User: How does a binder grip a site where oily and aromatic side chains lie right beside lysines and arginine? That is the problem on this largely helical face of a DUF3310 domain-containing protein. My binder is a nanobody, and both chains are numbered sequentially, with no antibody scheme.

Target: MEKEDDSSPIDPKHYSQWKIEPITFIMENDLGFCEGNIIKYIMRWQMKNGITDLKKARQYIDFIIKKEEEQG

Starting nanobody: QVQLVESGGGLVQAGGSLRLSCAASGYTSSIHGTGWYRQAPGKERELVAGIMSVGGSTYYADSVKGRFTISRDNAKNTVYLQMNSLKPEDTAVYYCAAESLSYDGDDYWGQGTQVTVSS

Modelled complex:
């Protein structure tokens, strides 16, 4: 899969979908709620919401970390 | 598009119980997970509980584990949060959010329901 560069408006994106979509990967591996959201945002950020999606992925990572640290 | 309506909030004494409901309508087949979040004054919004639509896998924040239970009624397209042994620190506005896990999927949020736990 080639990474797309959105800074060039005359270069159309070559890919609109992944070979394995996030939902397929998430469901086939029975990922949990937080993990599924992490995968979705990591796979799509360059094609949709940019850094905002990275921040969303980070937030779900932080939810998992906080839960695990509070159990300790 | 999906619409979410929360209900079940209110004022309750410490040690009491409430059940929150999150009813979904519209293109509900696009929903792959539902989460309950809460935000208290002066605090960041936090994930309280989440449930996957397929498989039923659940998440609970440690602060509510053992006291809160998330569940789903597929026939009613409704997700519940049963809140037992409530404490004053559970006081917050509670929000449900429906998640689409498609790469192009949107997230949908309810307007929130107030829960106030008095001592």
């Amino acid at each position: 899969m080639e990474k797309e560069d959105d800074s060039s408006p005359i270069d159309p994106k070559h890919y609109s979908q992944w070979k394995i979509e996030p939902i397929t990967f998430i469901m086939e591996n029975d990922l949990g709620f937080c993990e599924g959201n992490i995968i979705k945002y990591i796979m799509r950020w360059q094609m949709k919401n940019g850094i905002t999606d990275l921040k969303k992925a980070r937030q779900y990572i932080d939810f998992i970390i906080k839960k695990e640290e509070e159990q300790g | 598009q999906v619409q979410l309506v929360e209900s079940g909030g209110g004022l309750v004494q410490a040690g009491g119980s409430l059940r929150l409901s999150c009813a979904a309508s519209g293109y509900t087949s696009s929903i792959h997970g539902t989460g309950w979040y809460r935000q208290a004054p002066g605090k960041e919004r936090e994930l309280v509980a989440g449930i996957m639509s397929v498989g039923g896998s659940t998440y609970y924040a440690d602060s509510v584990k053992g006291r809160f239970t998330i569940s789903r009624d597929n026939a009613k397209n409704t997700v519940y949060l049963q809140m037992n042994s409530l404490k004053p620190e559970d006081t917050a506005v509670y929000y449900c959010a429906a998640e689409s896990l498609s790469y192009d999927g949107d997230d949908y949020w309810g307007q929130g329901t107030q829960v106030t736990v008095s001592s």

Model: It has to cover nonpolar surface while leaving charged groups with partners or access to water. Every structure and outcome here is predicted, and none comes from measurement.

User: Binder L101, in CDR3, rests against target I23, I26, N37 and K40. If the binder carries L to Y at position 101, does binding get stronger?

Model: No, predicted binding stays about the same. Y101 keeps those contacts, reaches target M27 and G36, and forms a backbone-to-backbone hydrogen bond with I23. The cost of burying its hydroxyl may offset the broader contact. The starting design remains the running best.

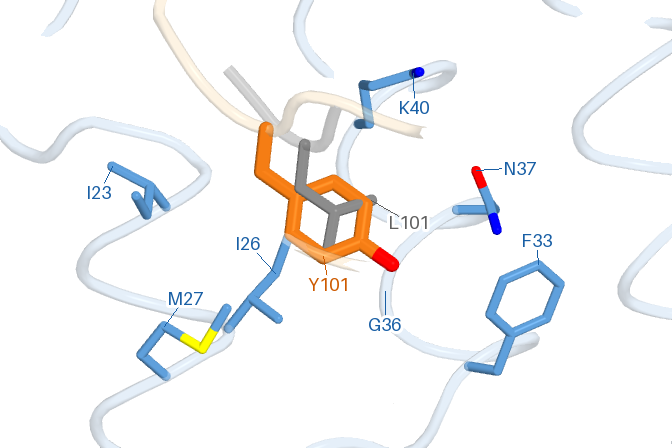
L to Y at position 101, with the old side chain gray, the new one orange, and target residues including I23, I26 and M27 blue. Only one of the repeated predictions is pictured each time, with dashes for its possible hydrogen bonds; the description keeps to bonds found in a majority of the models.

User: Binder M52, in CDR2, touches target G32 and F33. Does M to L at position 52 make the association less stable?

Model: No, modelled stability is about the same, and M52 stays. Leucine holds target F33 but loses G32, while binder V54 replaces H32 against target M27. These small exchanges plausibly cancel.

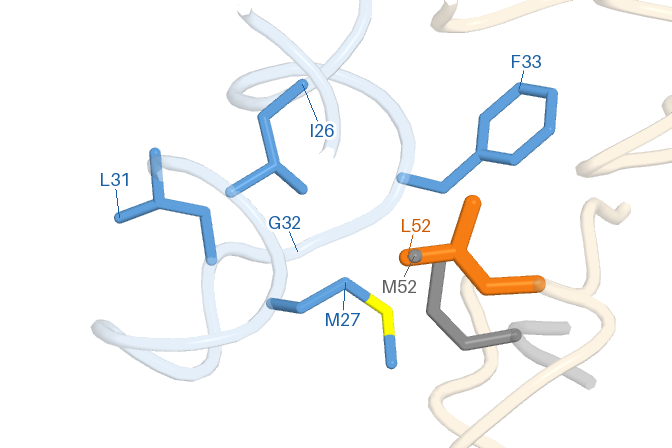
M to L at position 52, near target M27, G32 and F33.

User: In CDR3, binder E99 touches target F33 and N37 and hydrogen-bonds to Y60, while binder Y103 lies against target S16 and P22. Before I order E to F at position 99 with Y to E at position 103, does the pair hurt binding?

Model: No, it is predicted to help, and this design becomes the running best. F99 keeps target F33 and N37 but gives up the hydrogen bond. E103 hydrogen-bonds to target S16 and W18 and touches W18 and P22. A ring may suit target F33 better than a carboxylate does, but neither edit can be credited separately.

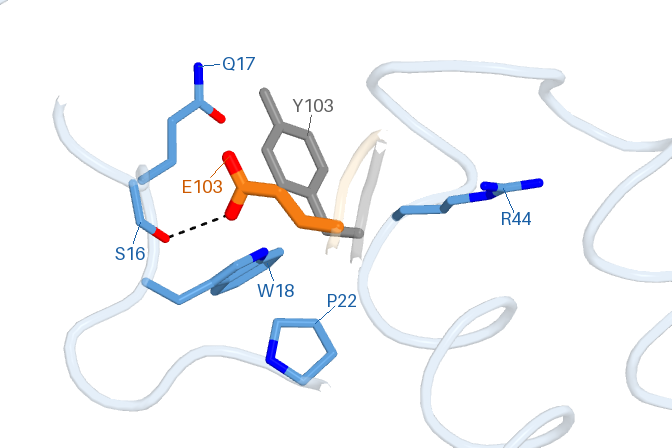
Y to E at position 103, near target S16, W18 and P22.

User: Binder D107, in CDR3, forms salt bridges with target K40 and K56 and both touches and hydrogen-bonds to Y41. How does D to N at position 107 stack up against the running best?

Model: Behind it in predicted binding, so D107 stays. Asparagine manages only a hydrogen bond to target K40, and the neighboring binder backbone loses its bonds to target K48. Since the two side chains are similar in size, the negative charge probably matters.

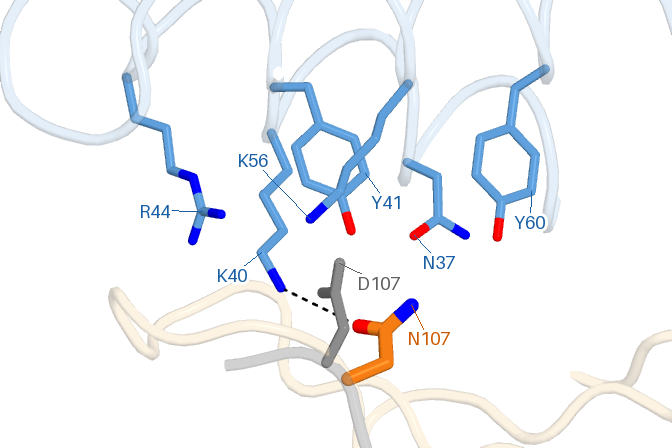
D to N at position 107, near target K40, Y41 and K56.

User: Binder L101 now touches target I26, N37 and K40. Would L to F at position 101 strengthen binding?

Model: Yes, computed binding gets stronger, and the edit is carried forward. F101 adds target I23, M27 and G36, plus a backbone hydrogen bond with I23. Tyrosine makes the same contacts without a gain, suggesting that this patch prefers a ring with no hydroxyl, although the two designs also differ at binder positions 99 and 103.

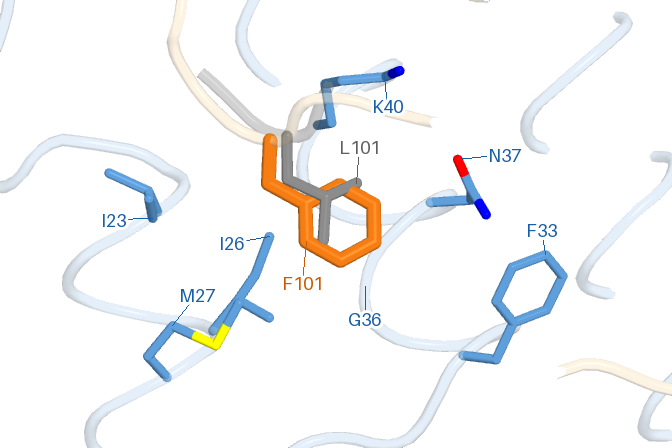
L to F at position 101, near target I23, I26, M27 and G36.

User: Binder G33, in CDR1, only grazes target F33. Does G to W at position 33 destabilize the association?

Model: Yes, it is predicted to be far less stable, so G33 stays. The binder cannot be placed reliably, leaving no new contacts to interpret. There may be no room for so large a ring, or the loop may need glycine's flexibility.

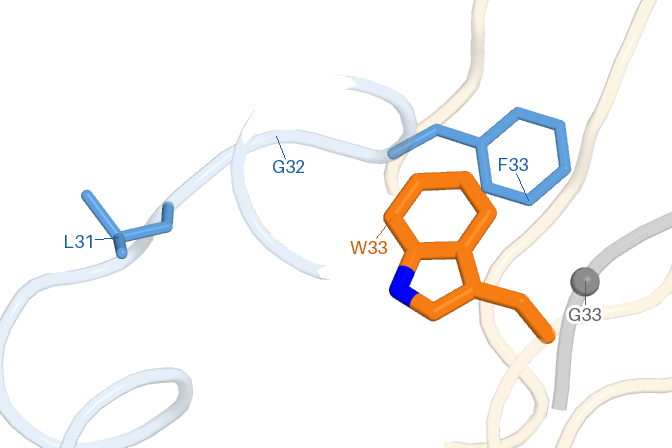
G to W at position 33, near target L31, G32 and F33.

User: Binder S102, in CDR3, brushes target I23 and K40, and binder D107 engages target K40, Y41 and K56. Before I order S to T at position 102 with D to K at position 107, do they hurt binding?

Model: Yes, predicted binding suffers greatly, no dependable arrangement emerges, and neither edit is kept. Placing a positive charge among target lysines is the likelier cause, given the loss with asparagine there, but threonine could contribute.

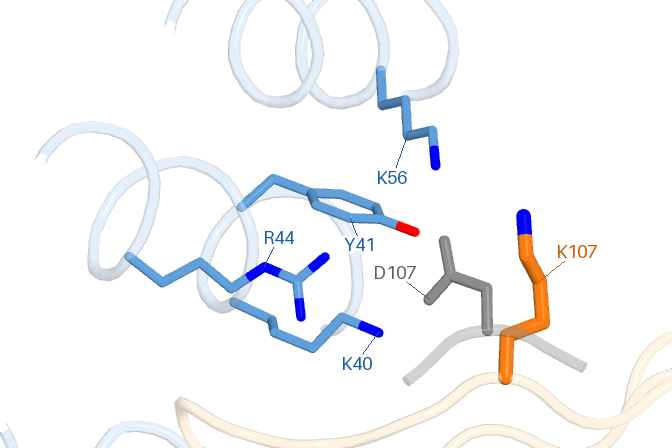
D to K at position 107, near target K40, R44 and K56.

User: Binder G105, in CDR3, makes backbone hydrogen bonds to target R44 and K48. How does G to L at position 105 compare with the running best?

Model: Ahead of it in modelled binding, so it takes over. L105 nestles against target W18, P22, K40 and R44, and its backbone now bonds to K40 and R44. Binder E103 no longer lies against target W18 and P22. Leucine probably helps by covering those rings and the hydrocarbon stems of the basic side chains.

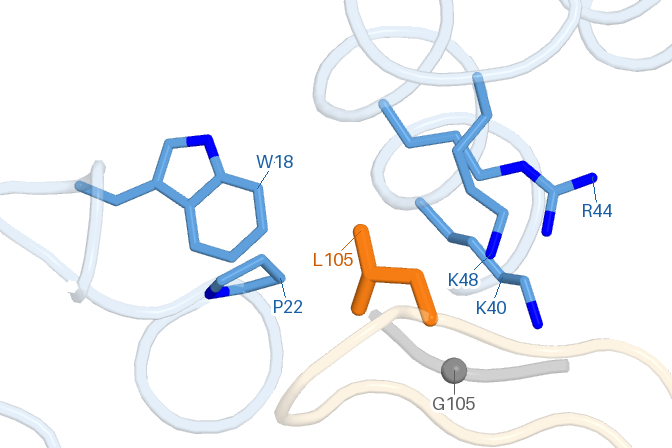
G to L at position 105, near target W18, P22, K40 and R44.

User: In CDR2, binder I51 hardly reaches target F33, and binder Y59 leans on target C34 and K67. With I to L at position 51 and Y to L at position 59, does binding get stronger?

Model: No, it is expected to stay about the same, and neither edit is kept. L51 remains peripheral, while L59 keeps target C34 and trades K67 for F33 and F63. One set of nonpolar contacts seems to substitute for another.

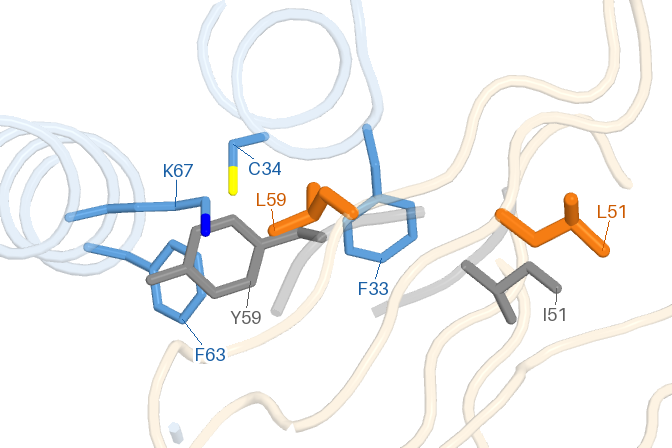
I to L at position 51 and Y to L at position 59, with target F33, C34, F63 and K67.

User: Binder F101 contacts target I23, I26, G36, N37 and K40, with a backbone bond to I23. Does F to M at position 101 make the association less stable?

Model: Yes, far less stable in the prediction, so F101 stays. Methionine touches target P22, I23 and K40, losing I26, G36, N37 and the backbone bond. A flexible chain apparently fills this patch poorly, despite being nonpolar.

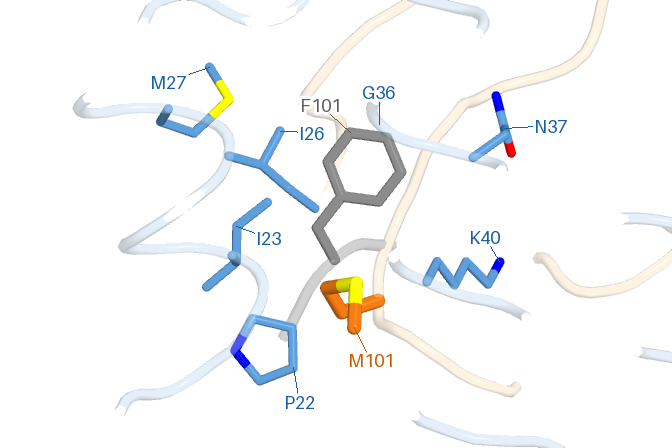
F to M at position 101, near target P22, I23, I26 and K40.

User: Binder Y59 still sits against target C34 and K67. Before I order Y to L at position 59 alone, does it hurt binding?

Model: No, it is predicted to be essentially neutral, and Y59 stays. Leucine again meets target F33, C34 and F63, which suggests that this position does not require an aromatic ring.

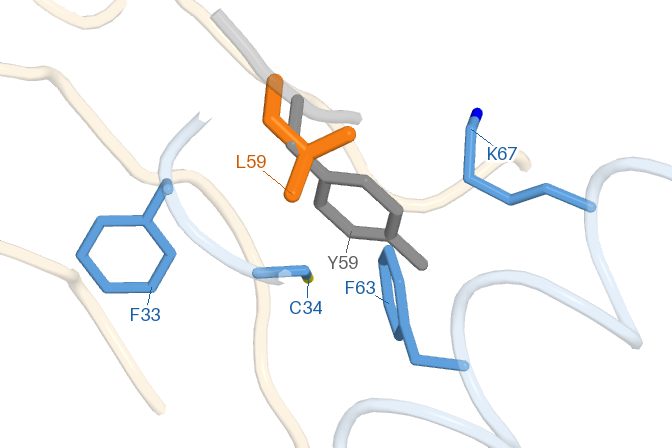
Y to L at position 59, near target F33, C34, F63 and K67.

User: Binder M52 now touches target M27, G32 and F33. Where does M to N at position 52 stand against the running best?

Model: Roughly level in computed binding, so M52 stays. Asparagine keeps target F33 and hydrogen-bonds to the backbone of L31, perhaps compensating for the nonpolar contact it loses.

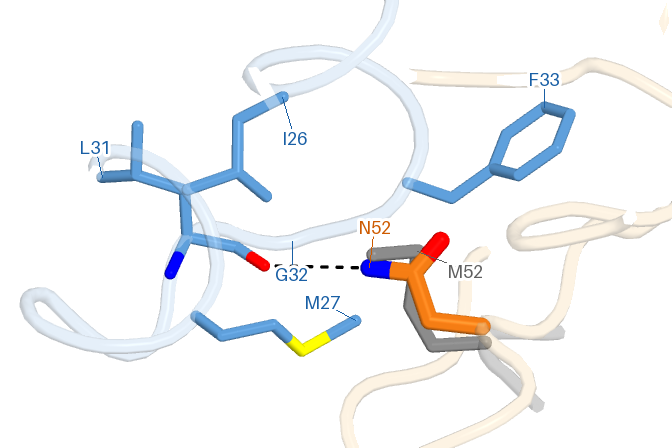
M to N at position 52, near target M27, L31 and F33.

User: Binder S100, in CDR3, bonds through its backbone to target K40, and binder L105 covers target W18, P22, K40 and R44. Would S to D at position 100 with L to F at position 105 strengthen binding?

Model: No, predicted binding weakens sharply instead, and both edits are dropped. F105 retains leucine's contacts, but D100 loses the backbone bond and scarcely meets target K40. Aspartate may disturb the loop, or the ring may crowd it; this design cannot separate the two.

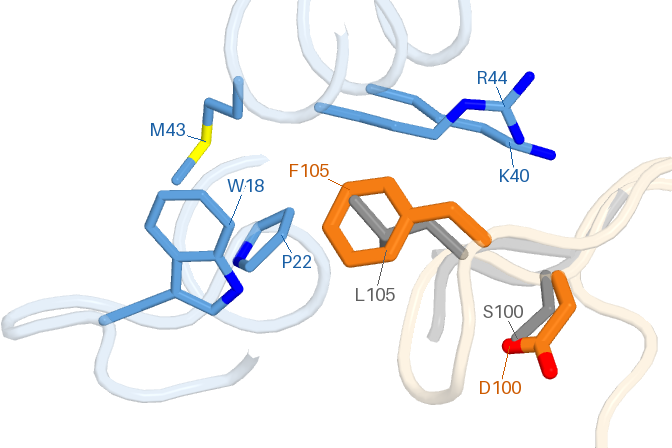
S to D at position 100 and L to F at position 105, with target W18, P22, K40 and R44.

User: Binder I51 has only marginal contact with target F33. Does I to T at position 51 destabilize the association?

Model: No, predicted stability is about the same, and I51 stays. Threonine is just as marginal, so this side chain probably contributes little to the interface.

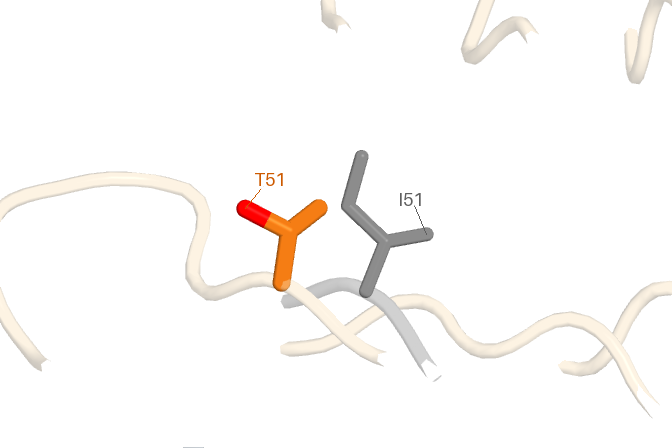
I to T at position 51, with no target residue near enough to draw.

User: Binder S100 has that backbone bond to target K40. Before I order S to L at position 100, does it hurt binding?

Model: Yes, modelled binding suffers, so S100 stays. The backbone bond survives, and the contacts do not explain the loss. A small residue may simply suit the loop's shape.

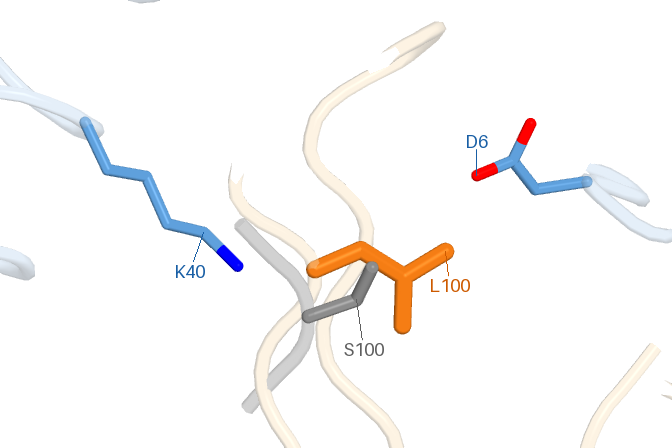
S to L at position 100, near target D6 and K40.

User: Binder G50, in CDR2, skims target F33, and binder Y59 touches target C34 and K67. How does G to L at position 50 with Y to L at position 59 stack up against the running best?

Model: Far behind it in predicted binding, with no trustworthy placement, so neither is kept. Because the edit at 59 is neutral alone, suspicion falls on position 50, where a side chain may collide with target F33 or disturb the binder's own fold.

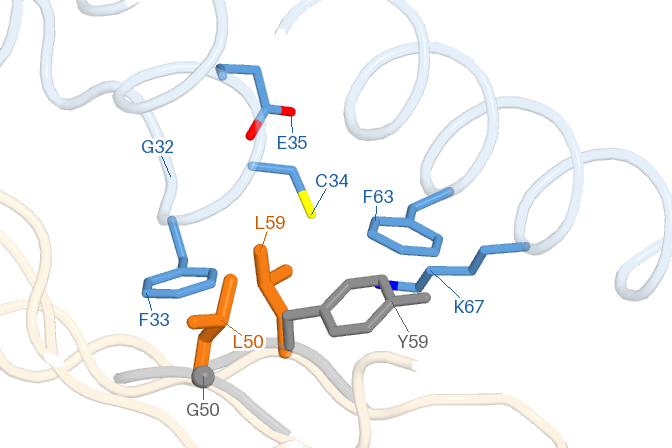
G to L at position 50 and Y to L at position 59, laid onto the earlier design's pose, with target F33, C34, F63 and K67.

User: Which design is best overall?

Model: The one carrying E to F at position 99, L to F at position 101, Y to E at position 103 and G to L at position 105, all in CDR3. It is predicted to bind far better than the start, and its interface is modelled with confidence.

Final nanobody: QVQLVESGGGLVQAGGSLRLSCAASGYTSSIHGTGWYRQAPGKERELVAGIMSVGGSTYYADSVKGRFTISRDNAKNTVYLQMNSLKPEDTAVYYCAAFSFSEDLDDYWGQGTQVTVSS

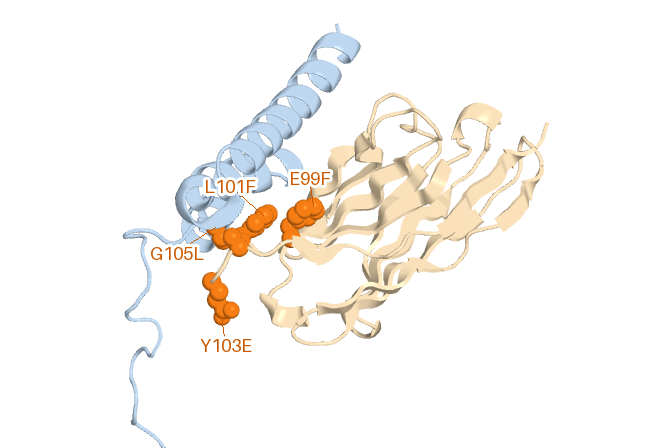
The whole final complex, with the target pale blue, the binder pale orange and the side chains that differ from the start as orange spheres.

User: What does this target want from a binder?

Model: The predictions favor a CDR3 that combines nonpolar bulk with negative charge. That means phenylalanine at binder position 101 against target I23, I26, G36 and N37, leucine at 105 against target W18, P22, K40 and R44, and aspartate at 107 pairing with target K40, R44 and K56. Binder D106 adds a salt bridge to target K48, and the loop's backbone also bonds to the basic residues. Binder F99, beside target F33, and binder E103 are supported only as a pair.

Binder positions 51, 52 and 59 tolerate the substitutions tried, without predicted gain. The predictions favor keeping binder G33, S100 and probably G50 small, and they argue against methionine at 101 or removing the negative charge at 107.